# Mutating a nanobody against Profilin-A

Our target is Profilin-A from Physarum polycephalum: SWQAYVDDQLVGTGHVIGAAIIGHDGNVWASKNLSLKAGEGAKIVNGFKDSASVLSGGIFVDGQKYLTIKADDKSIYGKKGAGGVVLVKTGQSVLIGHYNETIQPGQATTVVEKLADYLRENGY

We start from this nanobody: QLQLVESGGGLVQAGGSMRLSCAASRNVRSLGMGWHRQAPGKQRELVAKIPADLAKYADSVKGRFTISRDNTKNTVYLQMNSLKVEDTAVYYCAAYNPLTDTRYWGQGTQVTVSS

The predicted pose of the binder on its target:
Amino acid sequence: SWQAYVDDQLVGTGHVIGAAIIGHDGNVWASKNLSLKAGEGAKIVNGFKDSASVLSGGIFVDGQKYLTIKADDKSIYGKKGAGGVVLVKTGQSVLIGHYNETIQPGQATTVVEKLADYLRENGY
Amino acid sequence: QLQLVESGGGLVQAGGSMRLSCAASRNVRSLGMGWHRQAPGKQRELVAKIPADLAKYADSVKGRFTISRDNTKNTVYLQMNSLKVEDTAVYYCAAYNPLTDTRYWGQGTQVTVSS
């Protein structure tokens, strides 16, 4: 199930403290320790189509604004202090990882990107 | 260490059905699961996989074979219908952890389809 991926392959690694998987319609398929506010899912999905807008305006996840430090059609990385978010788009979904100061950003990006690659390769 | 044990193989007449099971020694709910087969003198080939909940099949078995998983029992199944002599092979269960890029194999179960 999608919840098993969030629980075991994202949060359970210890390399993100919260995670979610959402569809391209913005609806949440699964989440743990991360609760998107109304409209955030849709804005996240649209951010992959308009990198300039999210680079200038930031990205909102779980009611918090992150400074966008990378944005393209597949990945958006945001920072807020020593923490941040990793957003990666697949064919059917967007994976979201949240990390704080206890986690190296590279560890968070690696686990989210690896799972996204696997899903993309298998038609998700 | 993850161990996979296949069962349910045996002799079956062409046109018949058979169900293979793969028992896992621990939780596999977040792993990609699949079945491969190796016919005499041939390379091991993918038969079916279920990376999450969307099943994918080799062209040679589409419409005849169904992969499923029961995560409460840590078990993966392969339902094989309309069996053909060319389906004769050793069938292997496989698990894949995309985070570690690690693949696990069972010992295999023989399926023999007689005409």

Every structure and outcome we discuss is a computational prediction, and none has been measured.

## CDR1 and the target's helices

We begin with G32F in the binder's CDR1, numbering sequentially along each chain. It ranks far worse than the starting design, our incumbent. The glycine only grazes target Y5 and Y118, and with phenylalanine the complex cannot be modelled reliably. Glycine has just a hydrogen for a side chain, so we may infer that a ring finds too little room here.

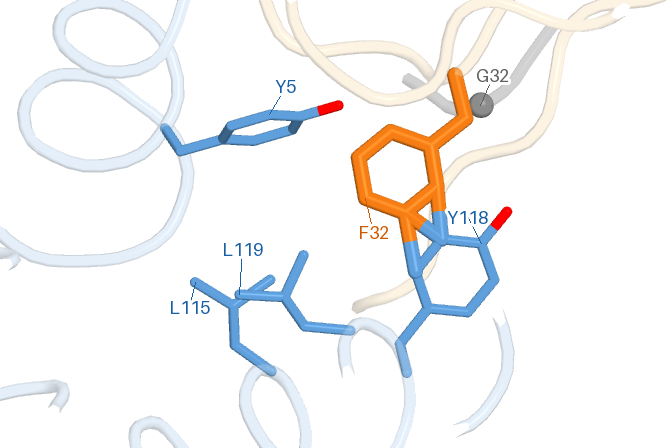
G32F is shown near target Y5, L115, Y118 and L119, with the old side chain gray, the new one orange and target residues blue. In every panel, a dashed line is a polar contact in that particular model; the discussion ignores those that don't recur across predictions.

S30T, in the same loop, scores slightly below the incumbent. Serine rests against target A4 and D8, hydrogen bonding to D8 and, through the backbone, to Q9. Threonine extends the packing to target Y5 and Q9 and trades the D8 bond for one to Q9. Meanwhile, binder N97 and P98 lose their contacts with Q9, so the extra methyl group may unsettle a site that CDR1 shares with CDR3. We keep serine.

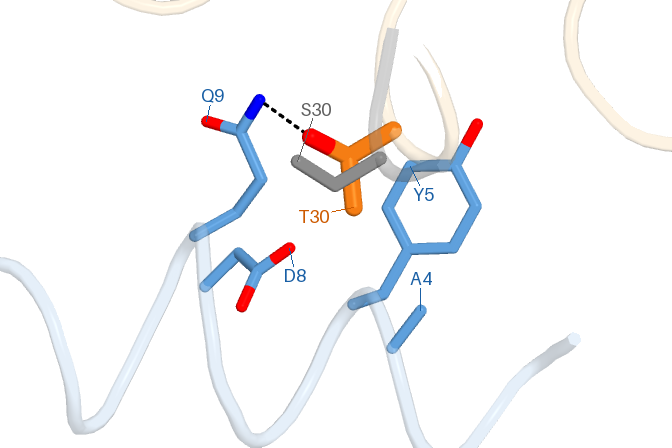
S30T is shown with target A4, Y5, D8 and Q9.

## CDR2 and the edge of the interface

With K56H, in CDR2, predicted affinity is essentially unchanged. Lysine lies against target N122, whereas histidine hydrogen bonds to that residue's backbone. Elsewhere, binder R29 gains a salt bridge to target D7, and binder N97 loses its bond to target Q9. The exchanges seem to balance, and the incumbent stays.

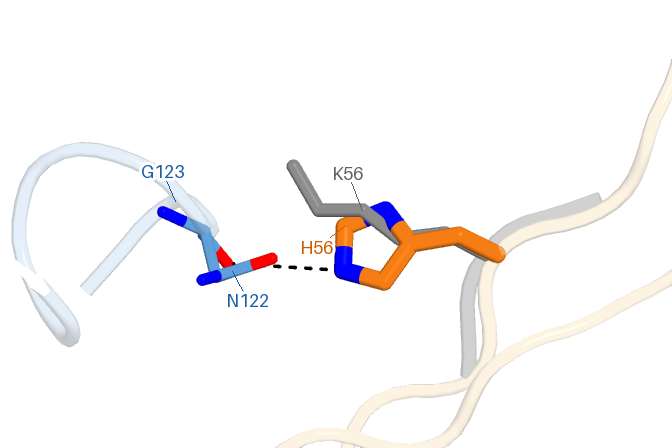
K56H appears beside target N122 and G123.

Next comes R103E, a charge reversal in CDR3, which is computed to be unfavorable. Neither side chain makes lasting contact with the target. The differences appear in CDR2, where binder P51 reaches target Y124, binder D53 reaches target S1, and binder K56 leaves target N122. These contacts do not explain the result. Arginine remains.

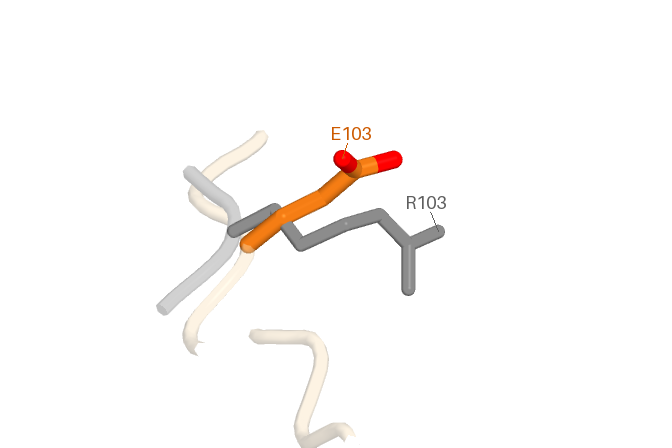
R103E is shown with no target residue near enough to draw.

Back in CDR2, A52S ranks worse than the incumbent. Both side chains sit against target Y5 and Y124. Despite some gains elsewhere, binder P51 loses its backbone hydrogen bond to target Y118, and binder N97 and P98 let go of target Q9. Burying a hydroxyl costs energy unless it finds a partner, which may be why alanine suits this aromatic patch better.

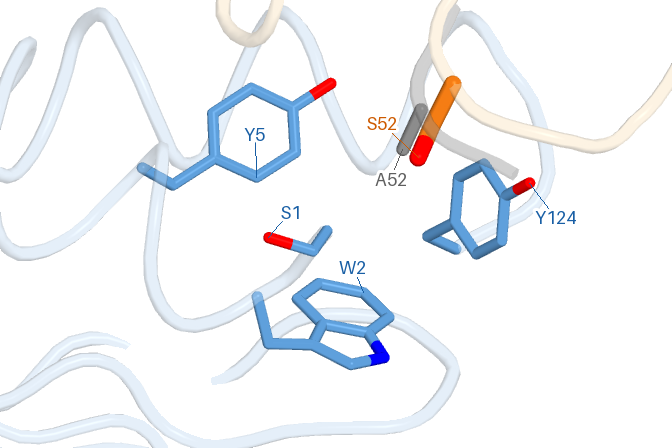
A52S is drawn among target S1, W2, Y5 and Y124.

## CDR1 and CDR3 along the N-terminal helix

Now we pair S30W in CDR1 with P98L in CDR3, and predicted affinity falls steeply. In the incumbent, the serine bonds to target D8 and Q9, while the proline leans on target Q9 and Y118. The variant has no dependable placement on the target. Crowding by larger side chains is plausible, but we cannot assign it to either mutation, and we keep neither.

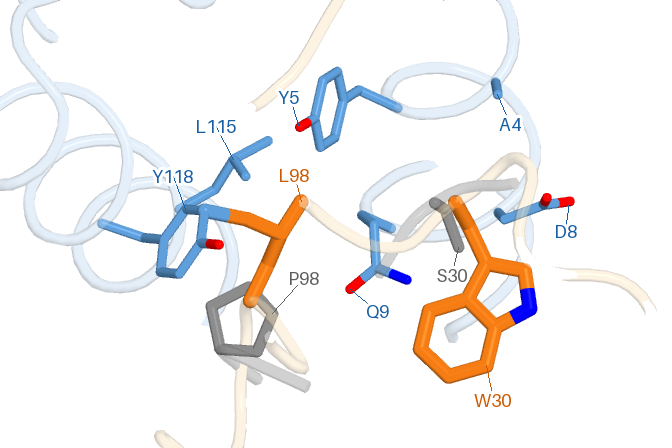
S30W and P98L are shown with target A4, Y5, D8, Q9, L115 and Y118.

R29D reverses a charge in CDR1 and scores slightly above the incumbent. Arginine touches target A4 and forms a salt bridge with target D8. Aspartate gives up that bridge, and its backbone hydrogen bonds to the backbone of target S1. An exposed salt bridge is often worth little because water competes for both charges, and the shorter residue may let the loop settle against the target's N-terminus. This variant becomes the incumbent.

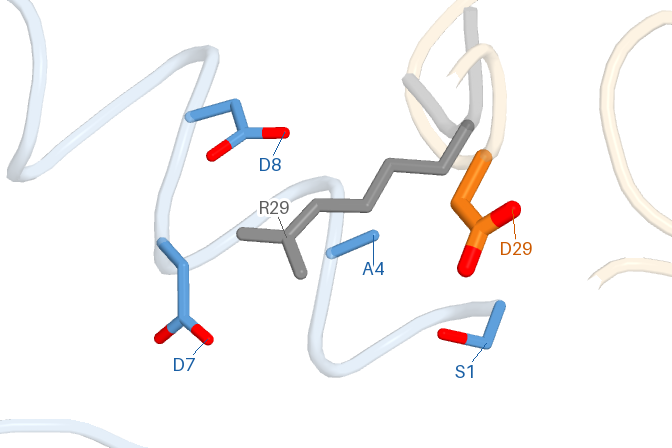
R29D appears with target S1, A4, D7 and D8.

On that background, G32V in CDR1 together with Y96M in CDR3 ranks worse. Valine now presses on target Y118, but methionine only brushes that ring, which binder Y96 packs against in the incumbent. The bonds from binder D29 to target S1 and from binder N97 to target Q9 also disappear. Lost aromatic packing or crowding at position 32 could be responsible, and this pair cannot tell us which. Both mutations are dropped.

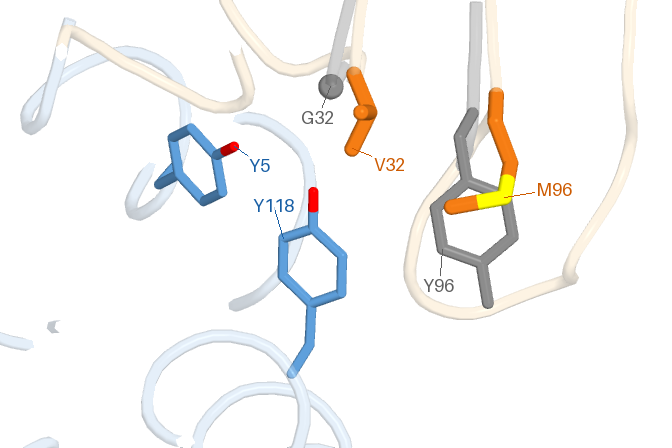
G32V and Y96M are drawn beside target Y5 and Y118.

With L99S, in CDR3, predicted affinity rises. Leucine contacts target T13 and makes a backbone hydrogen bond to target K114. Serine turns instead to target Q9, lying against it and bonding through both backbone and side chain. Binder S30 also engages Q9 more fully, and binder P98 reaches target L115.

A glutamine amide can both donate and accept hydrogen bonds, so a small polar neighbor plausibly helps the two loops gather around Q9. We carry L99S forward alongside R29D.

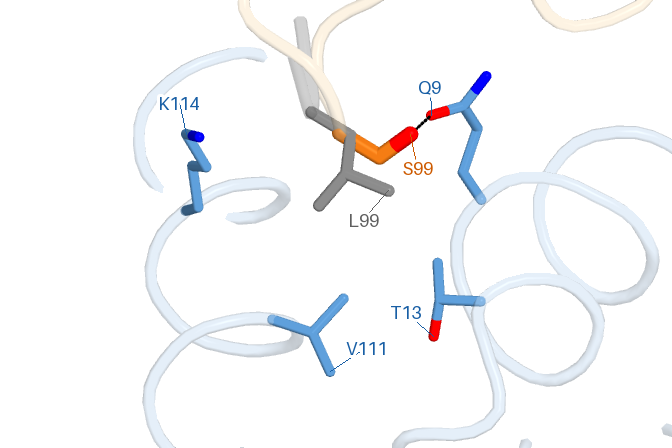
L99S is shown with target Q9, T13, V111 and K114.

## The loops across both terminal helices

P51L with A52P shifts the proline one step along CDR2, and the variant ranks about level with the incumbent. Leucine keeps the contacts with target Y118 and N122 and adds Y124, but lacks the old backbone bond to target Y5. At position 52, proline keeps target W2 and exchanges Y124 for S1 and Y5. Binder S30 loses part of its hold on target Q9. Gains and losses apparently cancel, so the incumbent stands.

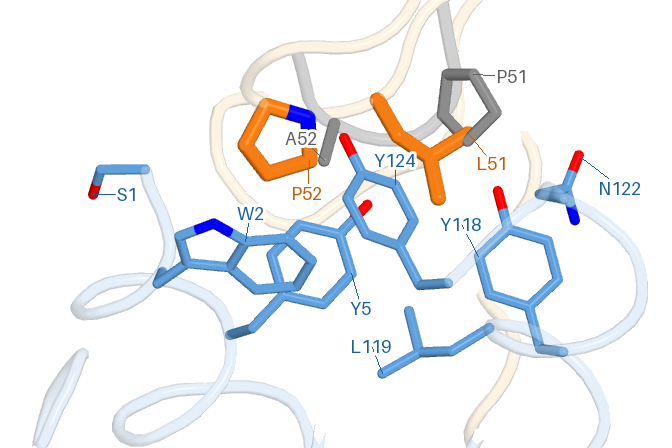
P51L and A52P appear among target S1, W2, Y5, Y118, L119, N122 and Y124.

N97E, in CDR3, leaves predicted affinity about where it is. Asparagine hydrogen bonds to target Q9, which glutamate scarcely reaches, and binder S30 loses its backbone bond there too. Perhaps the remaining contacts to Q9, including those from binder S99, make these bonds dispensable. We stay with asparagine.

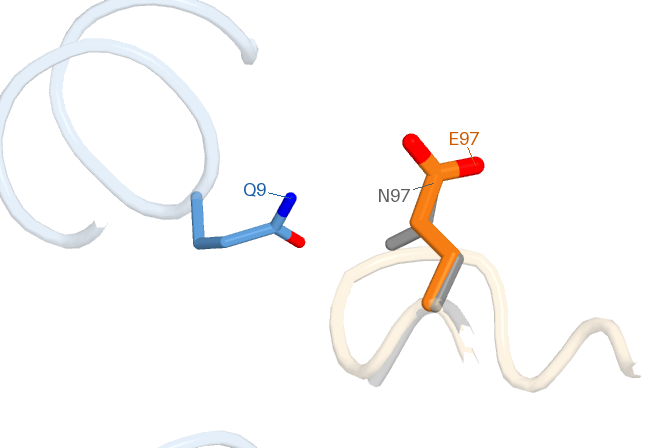
N97E is drawn next to target Q9.

One residue along, P98W scores far below the incumbent. Proline fits against target Q9, L115 and Y118. Tryptophan keeps these and adds target V111 and K114, while binder S99 loses its backbone bond to Q9. We might infer that the large ring, or the loss of proline's rigidity, distorts the loop. Touching more of the target does not guarantee a better fit, and we discard this variant.

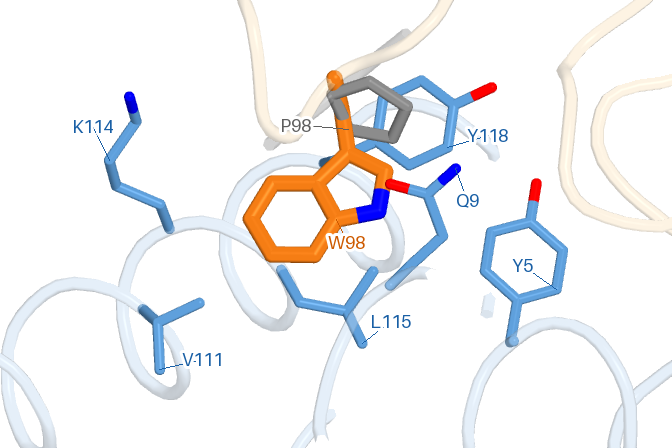
P98W is shown with target Y5, Q9, V111, K114, L115 and Y118.

In CDR2, L54I is computed to be roughly neutral. Both isomers rest on target Y124 and make a backbone hydrogen bond to it. The position of the side chain's branch seems to matter little here, and leucine stays.

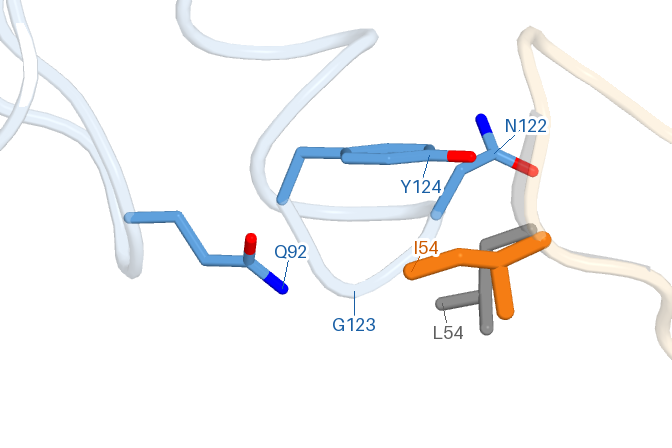
L54I appears near target Q92, N122, G123 and Y124.

Predicted affinity falls when we make D29Y in CDR1. Tyrosine touches target A4, as aspartate does in the incumbent, but loses the backbone bond to target S1. Arginine lacks that bond too, which supports the idea that aspartate helps by positioning the main chain. We retain D29.

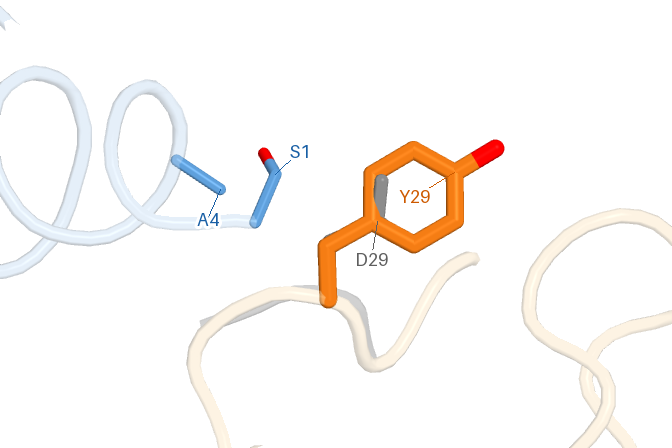
D29Y is drawn with target S1 and A4.

Combining P51I in CDR2 with P98Q in CDR3 gives a variant that ranks slightly better. Isoleucine keeps target Y118 and N122, adds packing against Y124, and makes a backbone bond to Y124 in place of proline's bond to Y5. Binder L54 also reaches target G123. Glutamine at 98 holds on to target L115 and Y118 but leaves Q9. This comparison alone cannot divide the credit, and both mutations enter the incumbent.

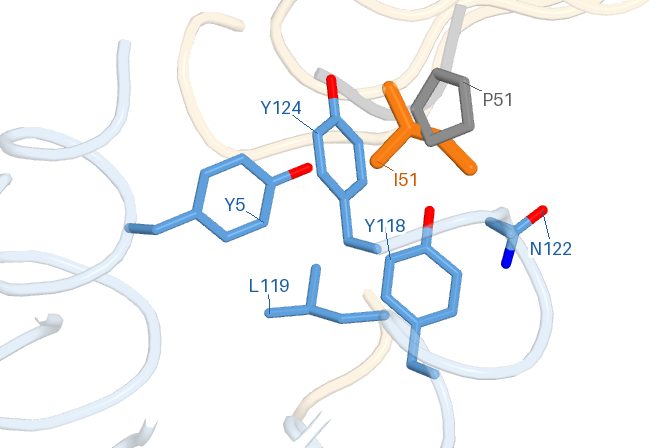
P51I is shown among target Y5, Y118, L119, N122 and Y124.

## CDR2 and the aromatic patch

A52W is computed to be strongly unfavorable. The incumbent's alanine tucks against target W2 and Y124, whereas the tryptophan variant yields no trustworthy arrangement of the complex. A space that suits a methyl group probably cannot take an indole, even with aromatic neighbors. Alanine stays.

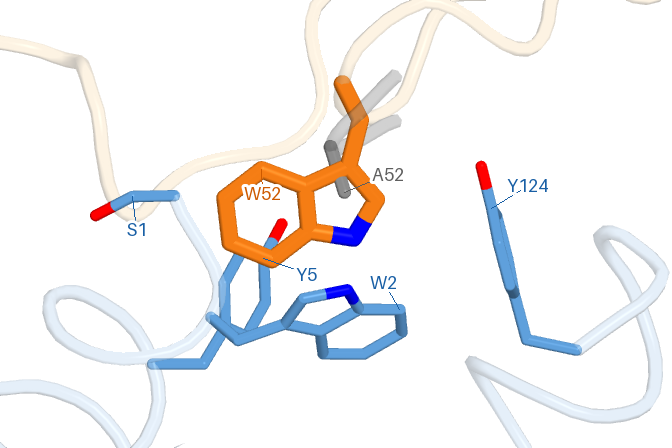
A52W appears with target S1, W2, Y5 and Y124.

I51P restores the original proline while leaving binder Q98 in place, and it ranks far worse. Position 51 regains its backbone bond to target Y5 but loses both its packing and its bond with Y124, and binder L54 comes away from target G123.

Here the isoleucine is tested on its own, and it matters greatly in this background, probably by holding the target's C-terminus. Since the pair brings only a slight gain, P98Q may even be a liability without it. We keep I51.

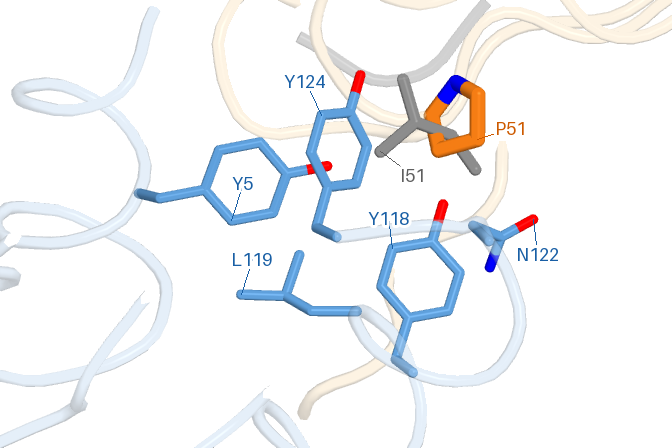
I51P is drawn with target Y5, Y118, L119, N122 and Y124.

With A52F in CDR2 and Q98L in CDR3, predicted affinity falls sharply. In the incumbent, the alanine meets target W2 and Y124, and the glutamine meets target L115 and Y118. The variant's placement is too uncertain for us to read its contacts. An oversized ring at 52 would agree with A52W, but the leucine may contribute as well, and neither is kept.

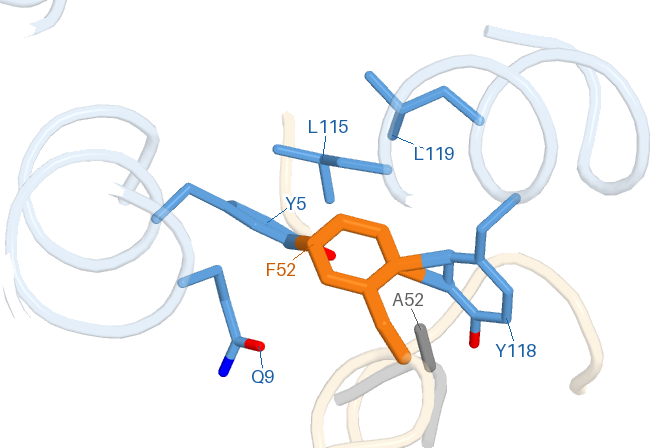
A52F is shown with the old binder laid onto the new pose, near target Y5, Q9, L115, Y118 and L119.

## The interface as a whole

The best design overall carries R29D, P51I, P98Q and L99S: QLQLVESGGGLVQAGGSMRLSCAASRNVDSLGMGWHRQAPGKQRELVAKIIADLAKYADSVKGRFTISRDNTKNTVYLQMNSLKVEDTAVYYCAAYNQSTDTRYWGQGTQVTVSS

It ranks far better than the starting nanobody, and its interface is predicted with moderate confidence.

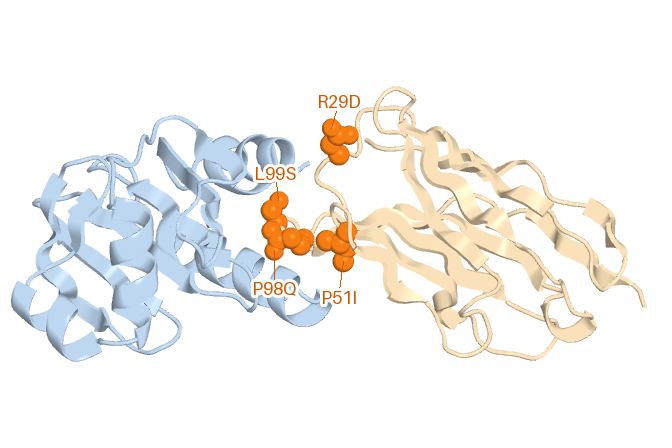
The final complex shows the target in pale blue and the binder in pale orange, with side chains that differ from the start as orange spheres.

So what does Profilin-A want from a binder? Along its N-terminal helix, the predictions favor small polar side chains: serine at binder position 30 for target D8 and Q9, and serine at 99 for Q9. Binder N97 joins that network, though glutamate does about as well. Aspartate is modestly preferred to arginine at 29, apparently for a backbone contact with target S1.

Toward the target's C-terminus, they favor nonpolar packing supported by backbone hydrogen bonds. Isoleucine at binder 51 spans target Y118, N122 and Y124, alanine at 52 fits against target W2 and Y124, and either leucine or isoleucine at 54 covers Y124. Binder Y96 and Q98 complete the packing around target Y118, although glutamine has no demonstrated advantage over proline. Binder K49 bonds to target N122, but its importance is untested.

Above all, the predictions argue against large aromatic side chains at binder positions 32, 52 and 98. They also disfavor serine at 52, tyrosine at 29 and, for unclear reasons, glutamate at 103. The design they prefer stays small where space looks tight, offers hydrogen bonds to target Q9, and lays aliphatic side chains against target Y124.